The target is a LisH domain-containing protein from Agaricomycetes.

Target sequence: MAVLPGKSSSDPVDGNLAATYTLIYSFLTKHSHTKAAEALKKSAKDVVVLKDNMEVDGPSLDRIVKEWKTLAPK

Starting nanobody, numbered sequentially along the chain: QVQLVESGGGLVQAGGSLRLSCAASGFTVSSNDMYWYRQAPGKEREWVAAILADGGTIRYADSVKGRFTISRDNAKNTVYLQMNSLKPEDTAVYYCNVGIRLGGFLTVFYWGQGTQVTVSA

Modelled complex:
């Protein structure tokens, strides 16, 4: 297991989990799953701050799933 | 936890100056793109200034060039907006904003609560 600094936005280990939670939260709010989104927000609070109407730049979860064949290695 | 806290706003006469501060926690200001925005009553939020992570590239909106200066103090993890030659049209709530890169492919934007600047004629 790689040793990562116990640190912020430049550290990839928390970045991947934070990205995953962010993608899921965005999906849930986009599809009006408000109770599930609120539960995720509480569960993820030690990893990433999730907020209503948060601005995210990058692909959505459903776009990643749709395009995974062109993104997957090997 | 990502947190941005703006301060330094207030009431000032036209022609005066204010310095706004944005104290950051949960991330490093030098490693992320930092922005100032403002929103006047009844108007849409507008971009004011940026200081970028890529060695500190600085940009300004045309309406503030020559009057406002963005800077950062990495030791204090704080970004500043020095506002000189203030005009009544600069009256707005000023917001600090950061773009945080997650997993190398997402950027999430976080906002402070804002600080009121009022410029009287």

All structures and binding effects here come from computation, not from measurement.

## Isoleucine at 103

Problem: In the starting nanobody, the first reference, CDR3 residue Gly103 makes a backbone hydrogen bond with the target's helical Gly15. What does isoleucine in place of Gly103 do?

Solution: Predicted affinity rises, and this design becomes the reference. Ile103 trades the hydrogen bond for packing against target Gly15 and Ala19, whose small size probably leaves room for it. The pose also shifts: binder Val2 reaches target Val49 and Lys51, and binder Leu102 reaches target Thr22, while binder Phe105 and Val108 lose some packing. The gain may owe as much to this rearrangement as to the new side chain.

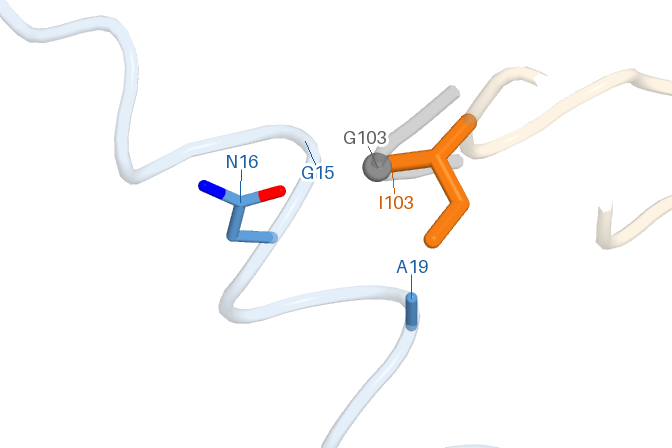
Isoleucine (orange) in place of Gly103 (gray), with target Gly15, Asn16 and Ala19 (blue). Each close-up shows one of several predicted models, with close polar atoms joined by dashes; the description keeps to bonds found in a majority of the models.

## Serine at 107

Problem: Binder Thr107 is hydrogen-bonded, backbone to backbone, with Asp57 on a target strand. How does serine in place of Thr107 compare?

Solution: Predicted affinity is essentially unchanged, and threonine stays. Serine keeps the same bond, so the threonine methyl group seems to contribute little.

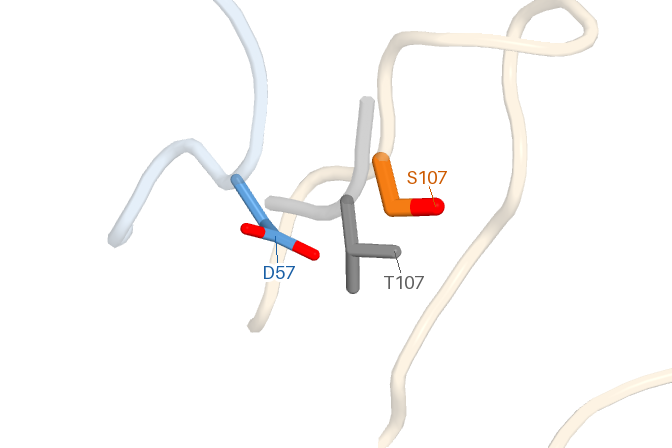
Serine in place of Thr107, beside target Asp57.

## Aspartate at 110

Problem: Binder Tyr110 hydrogen-bonds to the backbone of target Val49 and lies against Val49, Lys51 and Met54. What follows from aspartate in place of Tyr110?

Solution: The result is a large predicted loss, and the swap is dropped. No reliable pose emerges. A short, charged side chain probably can neither cover this largely nonpolar patch nor reach the backbone as tyrosine does.

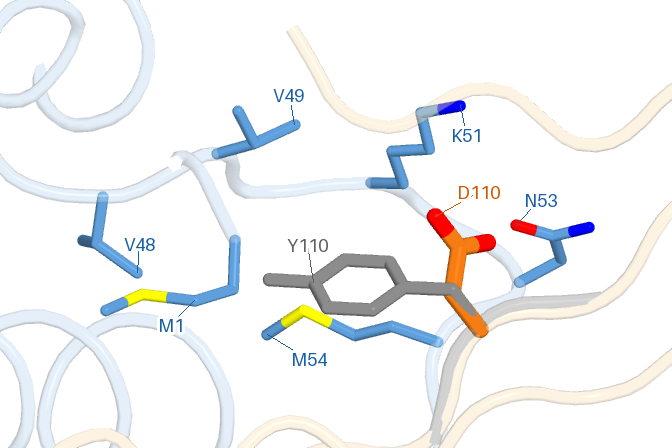
Aspartate in place of Tyr110, overlaid on the reference pose near target Val49, Lys51 and Met54.

## Isoleucine at 108, histidine at 109

Problem: Binder Val108 touches target Thr22 and Met54, while binder Phe109 makes a backbone hydrogen bond with target Glu55 and rests on Glu55 and Asp57. What about isoleucine in place of Val108 together with histidine in place of Phe109?

Solution: The pair is computed to be favorable, and both swaps enter the reference. Ile108 keeps valine's partners, and His109 keeps the backbone bond without the packing. Isoleucine may fill its space better, or histidine may suit the acidic neighbors, but this design cannot separate the two.

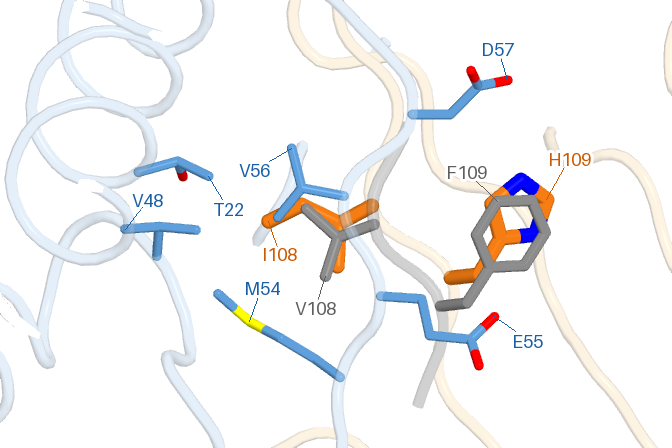
Isoleucine in place of Val108 and histidine in place of Phe109, with target Thr22, Met54, Glu55 and Asp57.

## Threonine at 103

Problem: Binder Ile103 sits against Gly15, Asn16 and Ala19 of the target helix. Does threonine in place of Ile103 make a difference?

Solution: The calculation rates the two about equally, so isoleucine remains. Thr103 only grazes those residues, which suggests that close packing here is not essential. Both side chains branch next to the backbone and may shape the loop similarly.

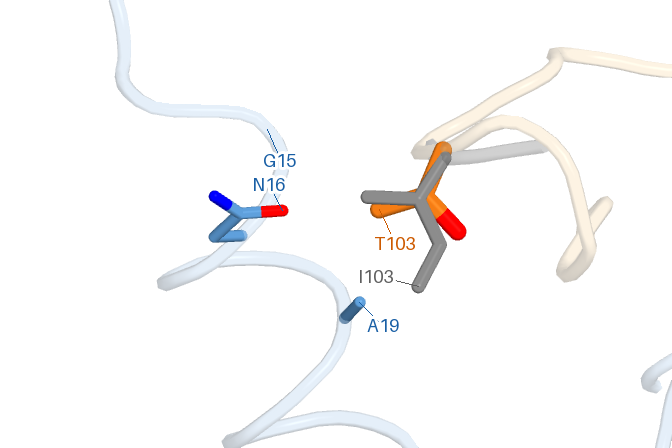
Threonine in place of Ile103, facing target Gly15, Asn16 and Ala19.

## Tryptophan at 109

Problem: Binder His109 meets target Glu55 through a backbone hydrogen bond. What is the effect of tryptophan in place of His109?

Solution: Predicted affinity falls, and histidine is retained. Trp109 preserves the bond and adds packing on Glu55, but the pose moves. The bulkier ring may fit poorly along this acidic strand.

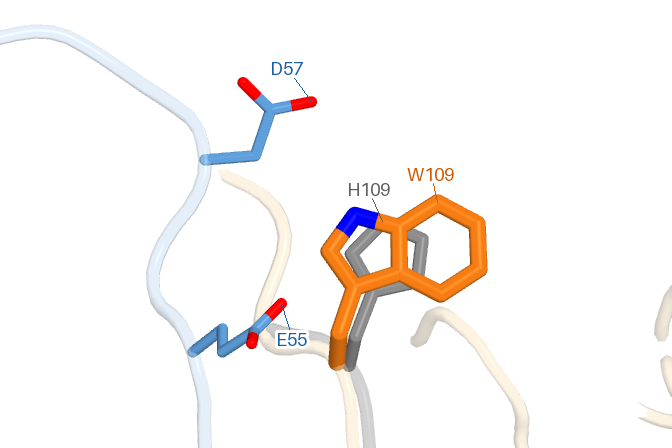
Tryptophan in place of His109, near target Glu55 and Asp57.

## Proline at 100

Problem: Ile100, in the binder's CDR3, touches target Met1. How does the design fare with proline in place of Ile100?

Solution: It is expected to be a weaker binder and is set aside. Pro100 merely brushes target Asp57, and the pose changes. Binder Ile103 picks up target Ala18, Val48 and Met54, but binder Leu102 leaves target Ala18 and Ala19, and binder Val2 leaves target Val49. Proline's constrained backbone may redirect the loop.

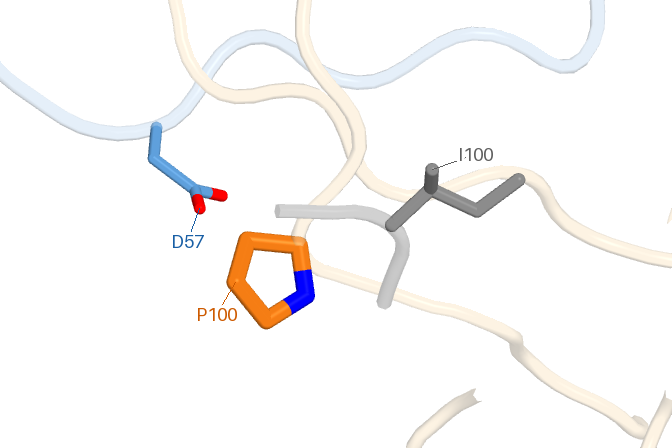
Proline in place of Ile100 near target Asp57, with the earlier binder overlaid on the new pose.

## Asparagine at 109

Problem: With binder His109 still bonded through its backbone to target Glu55, what does asparagine in place of His109 bring?

Solution: This swap is disfavored by the calculation and is not kept. Asn109 holds the backbone bond and packs on Glu55, which also gains a salt bridge from binder Arg45 and a hydrogen bond from binder Trp111. The contacts do not explain the loss.

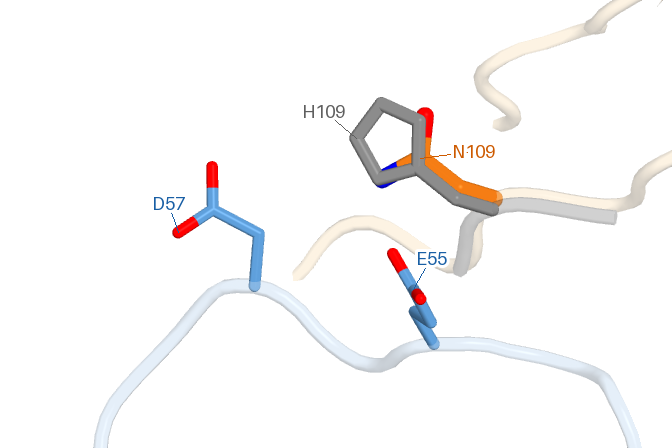
Asparagine in place of His109, near target Glu55 and Asp57.

## Phenylalanine at 102

Problem: Binder Leu102 nestles against Ala18, Ala19 and Thr22 on the target helix. What happens with phenylalanine in place of Leu102?

Solution: Predicted affinity falls sharply, so leucine stays. The complex cannot be modelled with confidence. Both residues are hydrophobic, so shape is the likely cause: a broad, flat ring may not fit where leucine does.

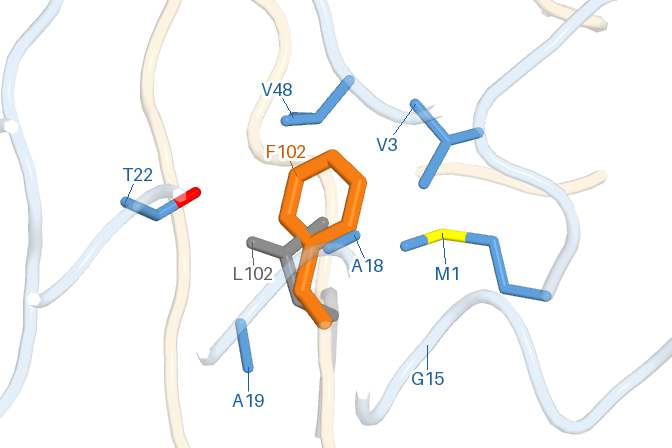
Phenylalanine in place of Leu102, overlaid on the reference pose by target Ala18, Ala19 and Thr22.

## Tyrosine at 106

Problem: Binder Leu106 spans the target's helix, at Ala19, Thr22 and Leu23, and its extended segment, at Val56 and Gly58. How is tyrosine in place of Leu106 received?

Solution: It is computed to be strongly unfavorable and is discarded. The calculation settles on no trustworthy pose. Tyrosine is probably too long, and its hydroxyl too polar, for this mostly nonpolar niche.

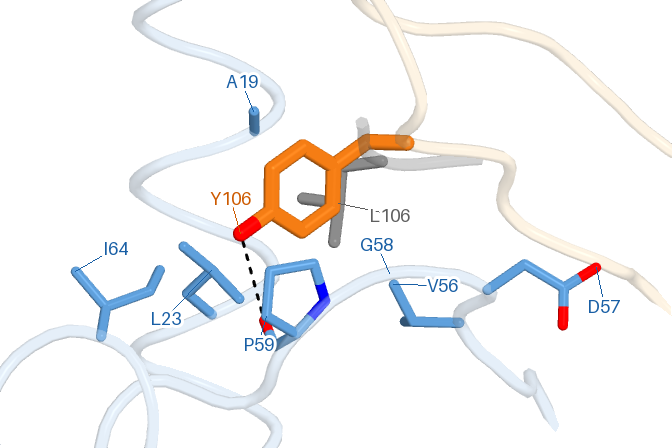
Tyrosine in place of Leu106, among target Ala19, Leu23, Val56 and Gly58.

## Tryptophan at 105

Problem: In the reference, binder Phe105 touches only Pro59, in a target loop. What comes of tryptophan in place of Phe105?

Solution: There is a predicted gain, and this design is the new reference. Trp105 keeps Pro59 and extends to the target's helical Leu23 and Ile64. The larger ring likely buries hydrophobic surface that phenylalanine leaves uncovered.

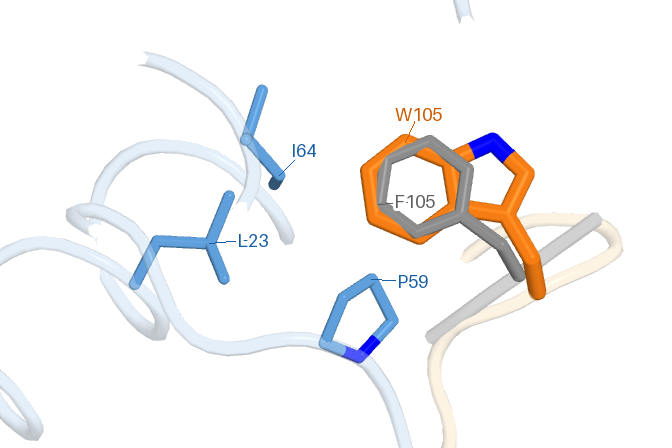
Tryptophan in place of Phe105, with target Leu23, Pro59 and Ile64.

## Phenylalanine at 102, alongside Trp105

Problem: Binder Leu102 still rests on target Ala18, Ala19 and Thr22. How does phenylalanine in place of Leu102 behave now that the binder carries Trp105?

Solution: Again the predicted loss is large, and the reference stands. The pose is once more uncertain, which suggests a local misfit that better packing nearby cannot offset.

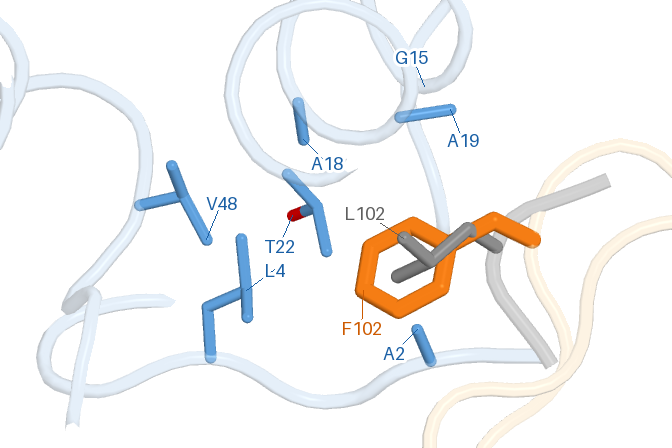
Phenylalanine in place of Leu102, near target Gly15, Ala18, Ala19 and Thr22.

## Alanine at 106

Problem: Binder Leu106 contacts target Ala19, Thr22, Leu23, Val56 and Gly58. What does alanine in place of Leu106 change?

Solution: The design is expected to be a much weaker binder and goes no further. It yields no dependable pose. Alanine probably leaves the niche empty; together with the tyrosine result, this points to a need for a nonpolar side chain of about leucine's size.

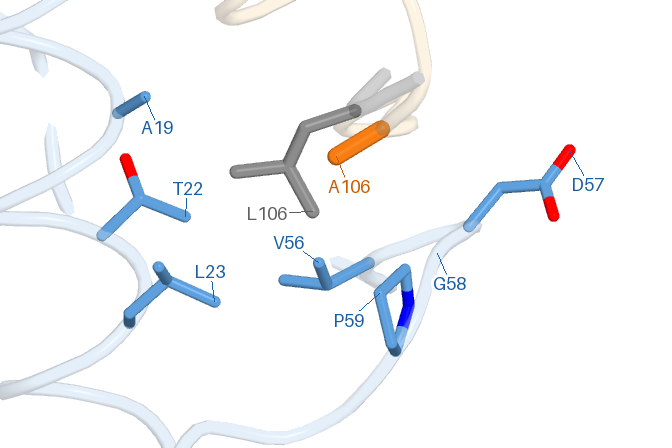
Alanine in place of Leu106, overlaid on the reference pose among target Ala19, Thr22, Leu23 and Val56.

## Valine at 108

Problem: Binder Ile108 lies against target Thr22 and Met54. What does valine in place of Ile108, restoring the original residue, do?

Solution: Predicted affinity holds about level, and isoleucine is kept. Val108 touches Met54 but not Thr22, and binder Tyr110 loses contact with target Lys51. Isoleucine's extra carbon thus seems to matter little, hinting that His109 supplied the earlier paired gain, although the binder has since acquired Trp105.

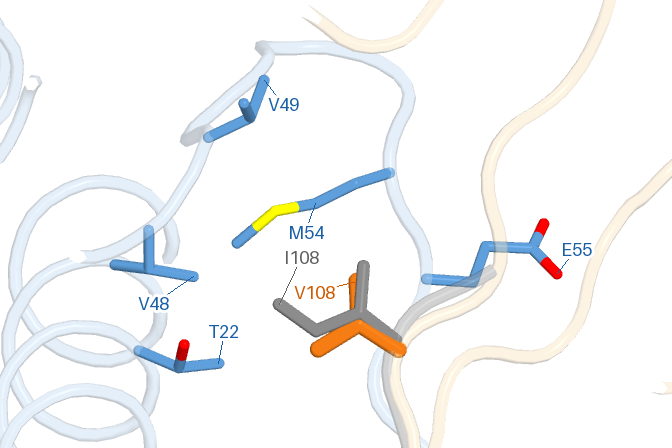
Valine in place of Ile108, near target Thr22 and Met54.

## Serine at 108

Problem: Given the same contacts of binder Ile108 with target Thr22 and Met54, how does serine in place of Ile108 perform?

Solution: The swap is computed to be unfavorable and is left behind. Ser108 makes only faint contact with target Met54 and Glu55. Since valine suffices and serine does not, the position probably needs some hydrophobic bulk against the methionine.

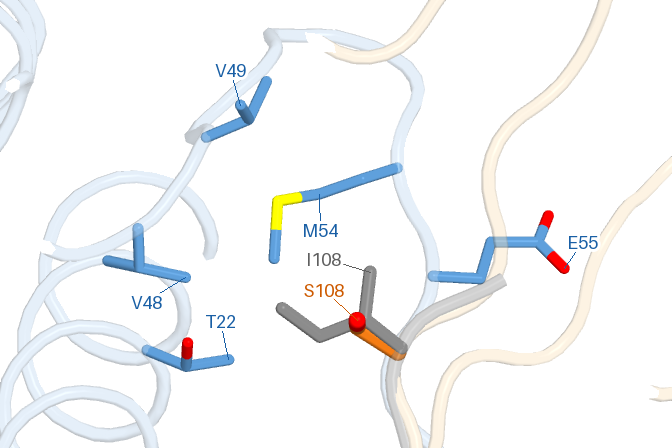
Serine in place of Ile108, near target Thr22, Met54 and Glu55.

## Isoleucine at 107, tryptophan at 110

Problem: Binder Thr107 pairs with the backbone of target Asp57, and binder Tyr110 hydrogen-bonds to the backbone of target Val49 while covering Val49, Lys51 and Met54. What results from isoleucine in place of Thr107 plus tryptophan in place of Tyr110?

Solution: The combination is heavily disfavored by the calculation, and neither swap is adopted. Ile107 keeps its backbone bond, while Trp110 keeps the packing but lacks the bond to Val49. Binder Val2 also loses target Val49, though binder His109 gains packing on target Asp57 and binder Trp111 bonds to target Glu55. The missing tyrosine hydroxyl is a plausible cause, but isoleucine may share the blame.

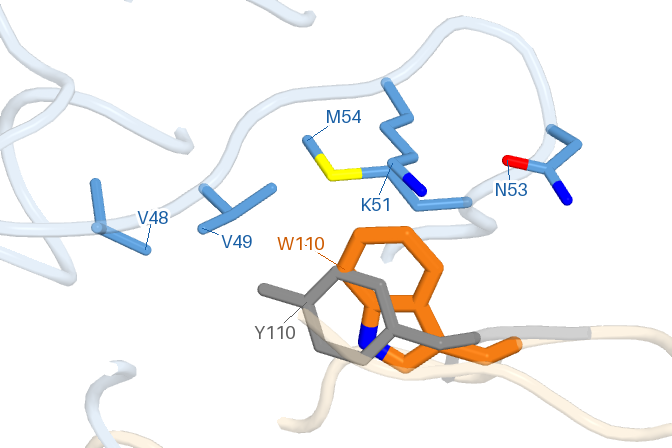
Tryptophan in place of Tyr110, with target Val49, Lys51 and Met54.

## What the target wants

The best design carries Ile103, Trp105, Ile108 and His109. It is expected to be a much stronger binder than the starting nanobody, with moderate confidence in its modelled interface.

Final sequence: QVQLVESGGGLVQAGGSLRLSCAASGFTVSSNDMYWYRQAPGKEREWVAAILADGGTIRYADSVKGRFTISRDNAKNTVYLQMNSLKPEDTAVYYCNVGIRLIGWLTIHYWGQGTQVTVSA

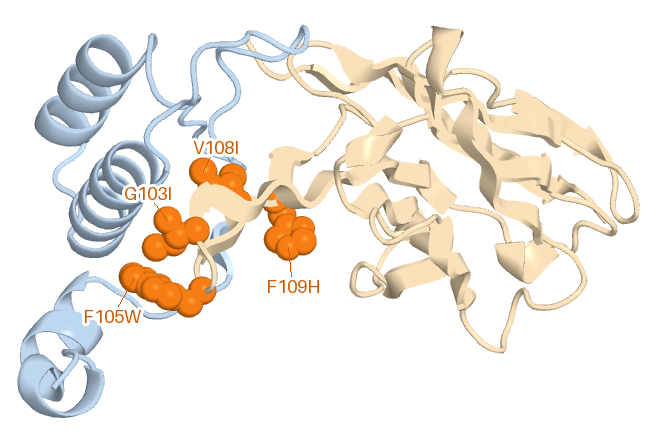
The final complex, with the target pale blue, the binder pale orange and the changed side chains as orange spheres.

The predictions favor a CDR3 that lays hydrophobic side chains against the target helix while pairing its backbone with the target strand. Binder Leu102, on target Ala18, Ala19 and Thr22, and binder Leu106, between helix and strand, appear to need leucine's shape. Tryptophan is favored at binder position 105, over target Leu23, Pro59 and Ile64, and tyrosine at 110, where it both packs and bonds to target Val49. Isoleucine or threonine serves at 103, and isoleucine or valine at 108. Binder positions 107 and 109 supply backbone bonds to target Asp57 and Glu55, with threonine or serine accepted at 107 and histidine preferred at 109.

The calculations argue against proline at binder position 100, phenylalanine at 102, tyrosine or alanine at 106, serine at 108, tryptophan or asparagine at 109, aspartate at 110, and Ile107 combined with Trp110.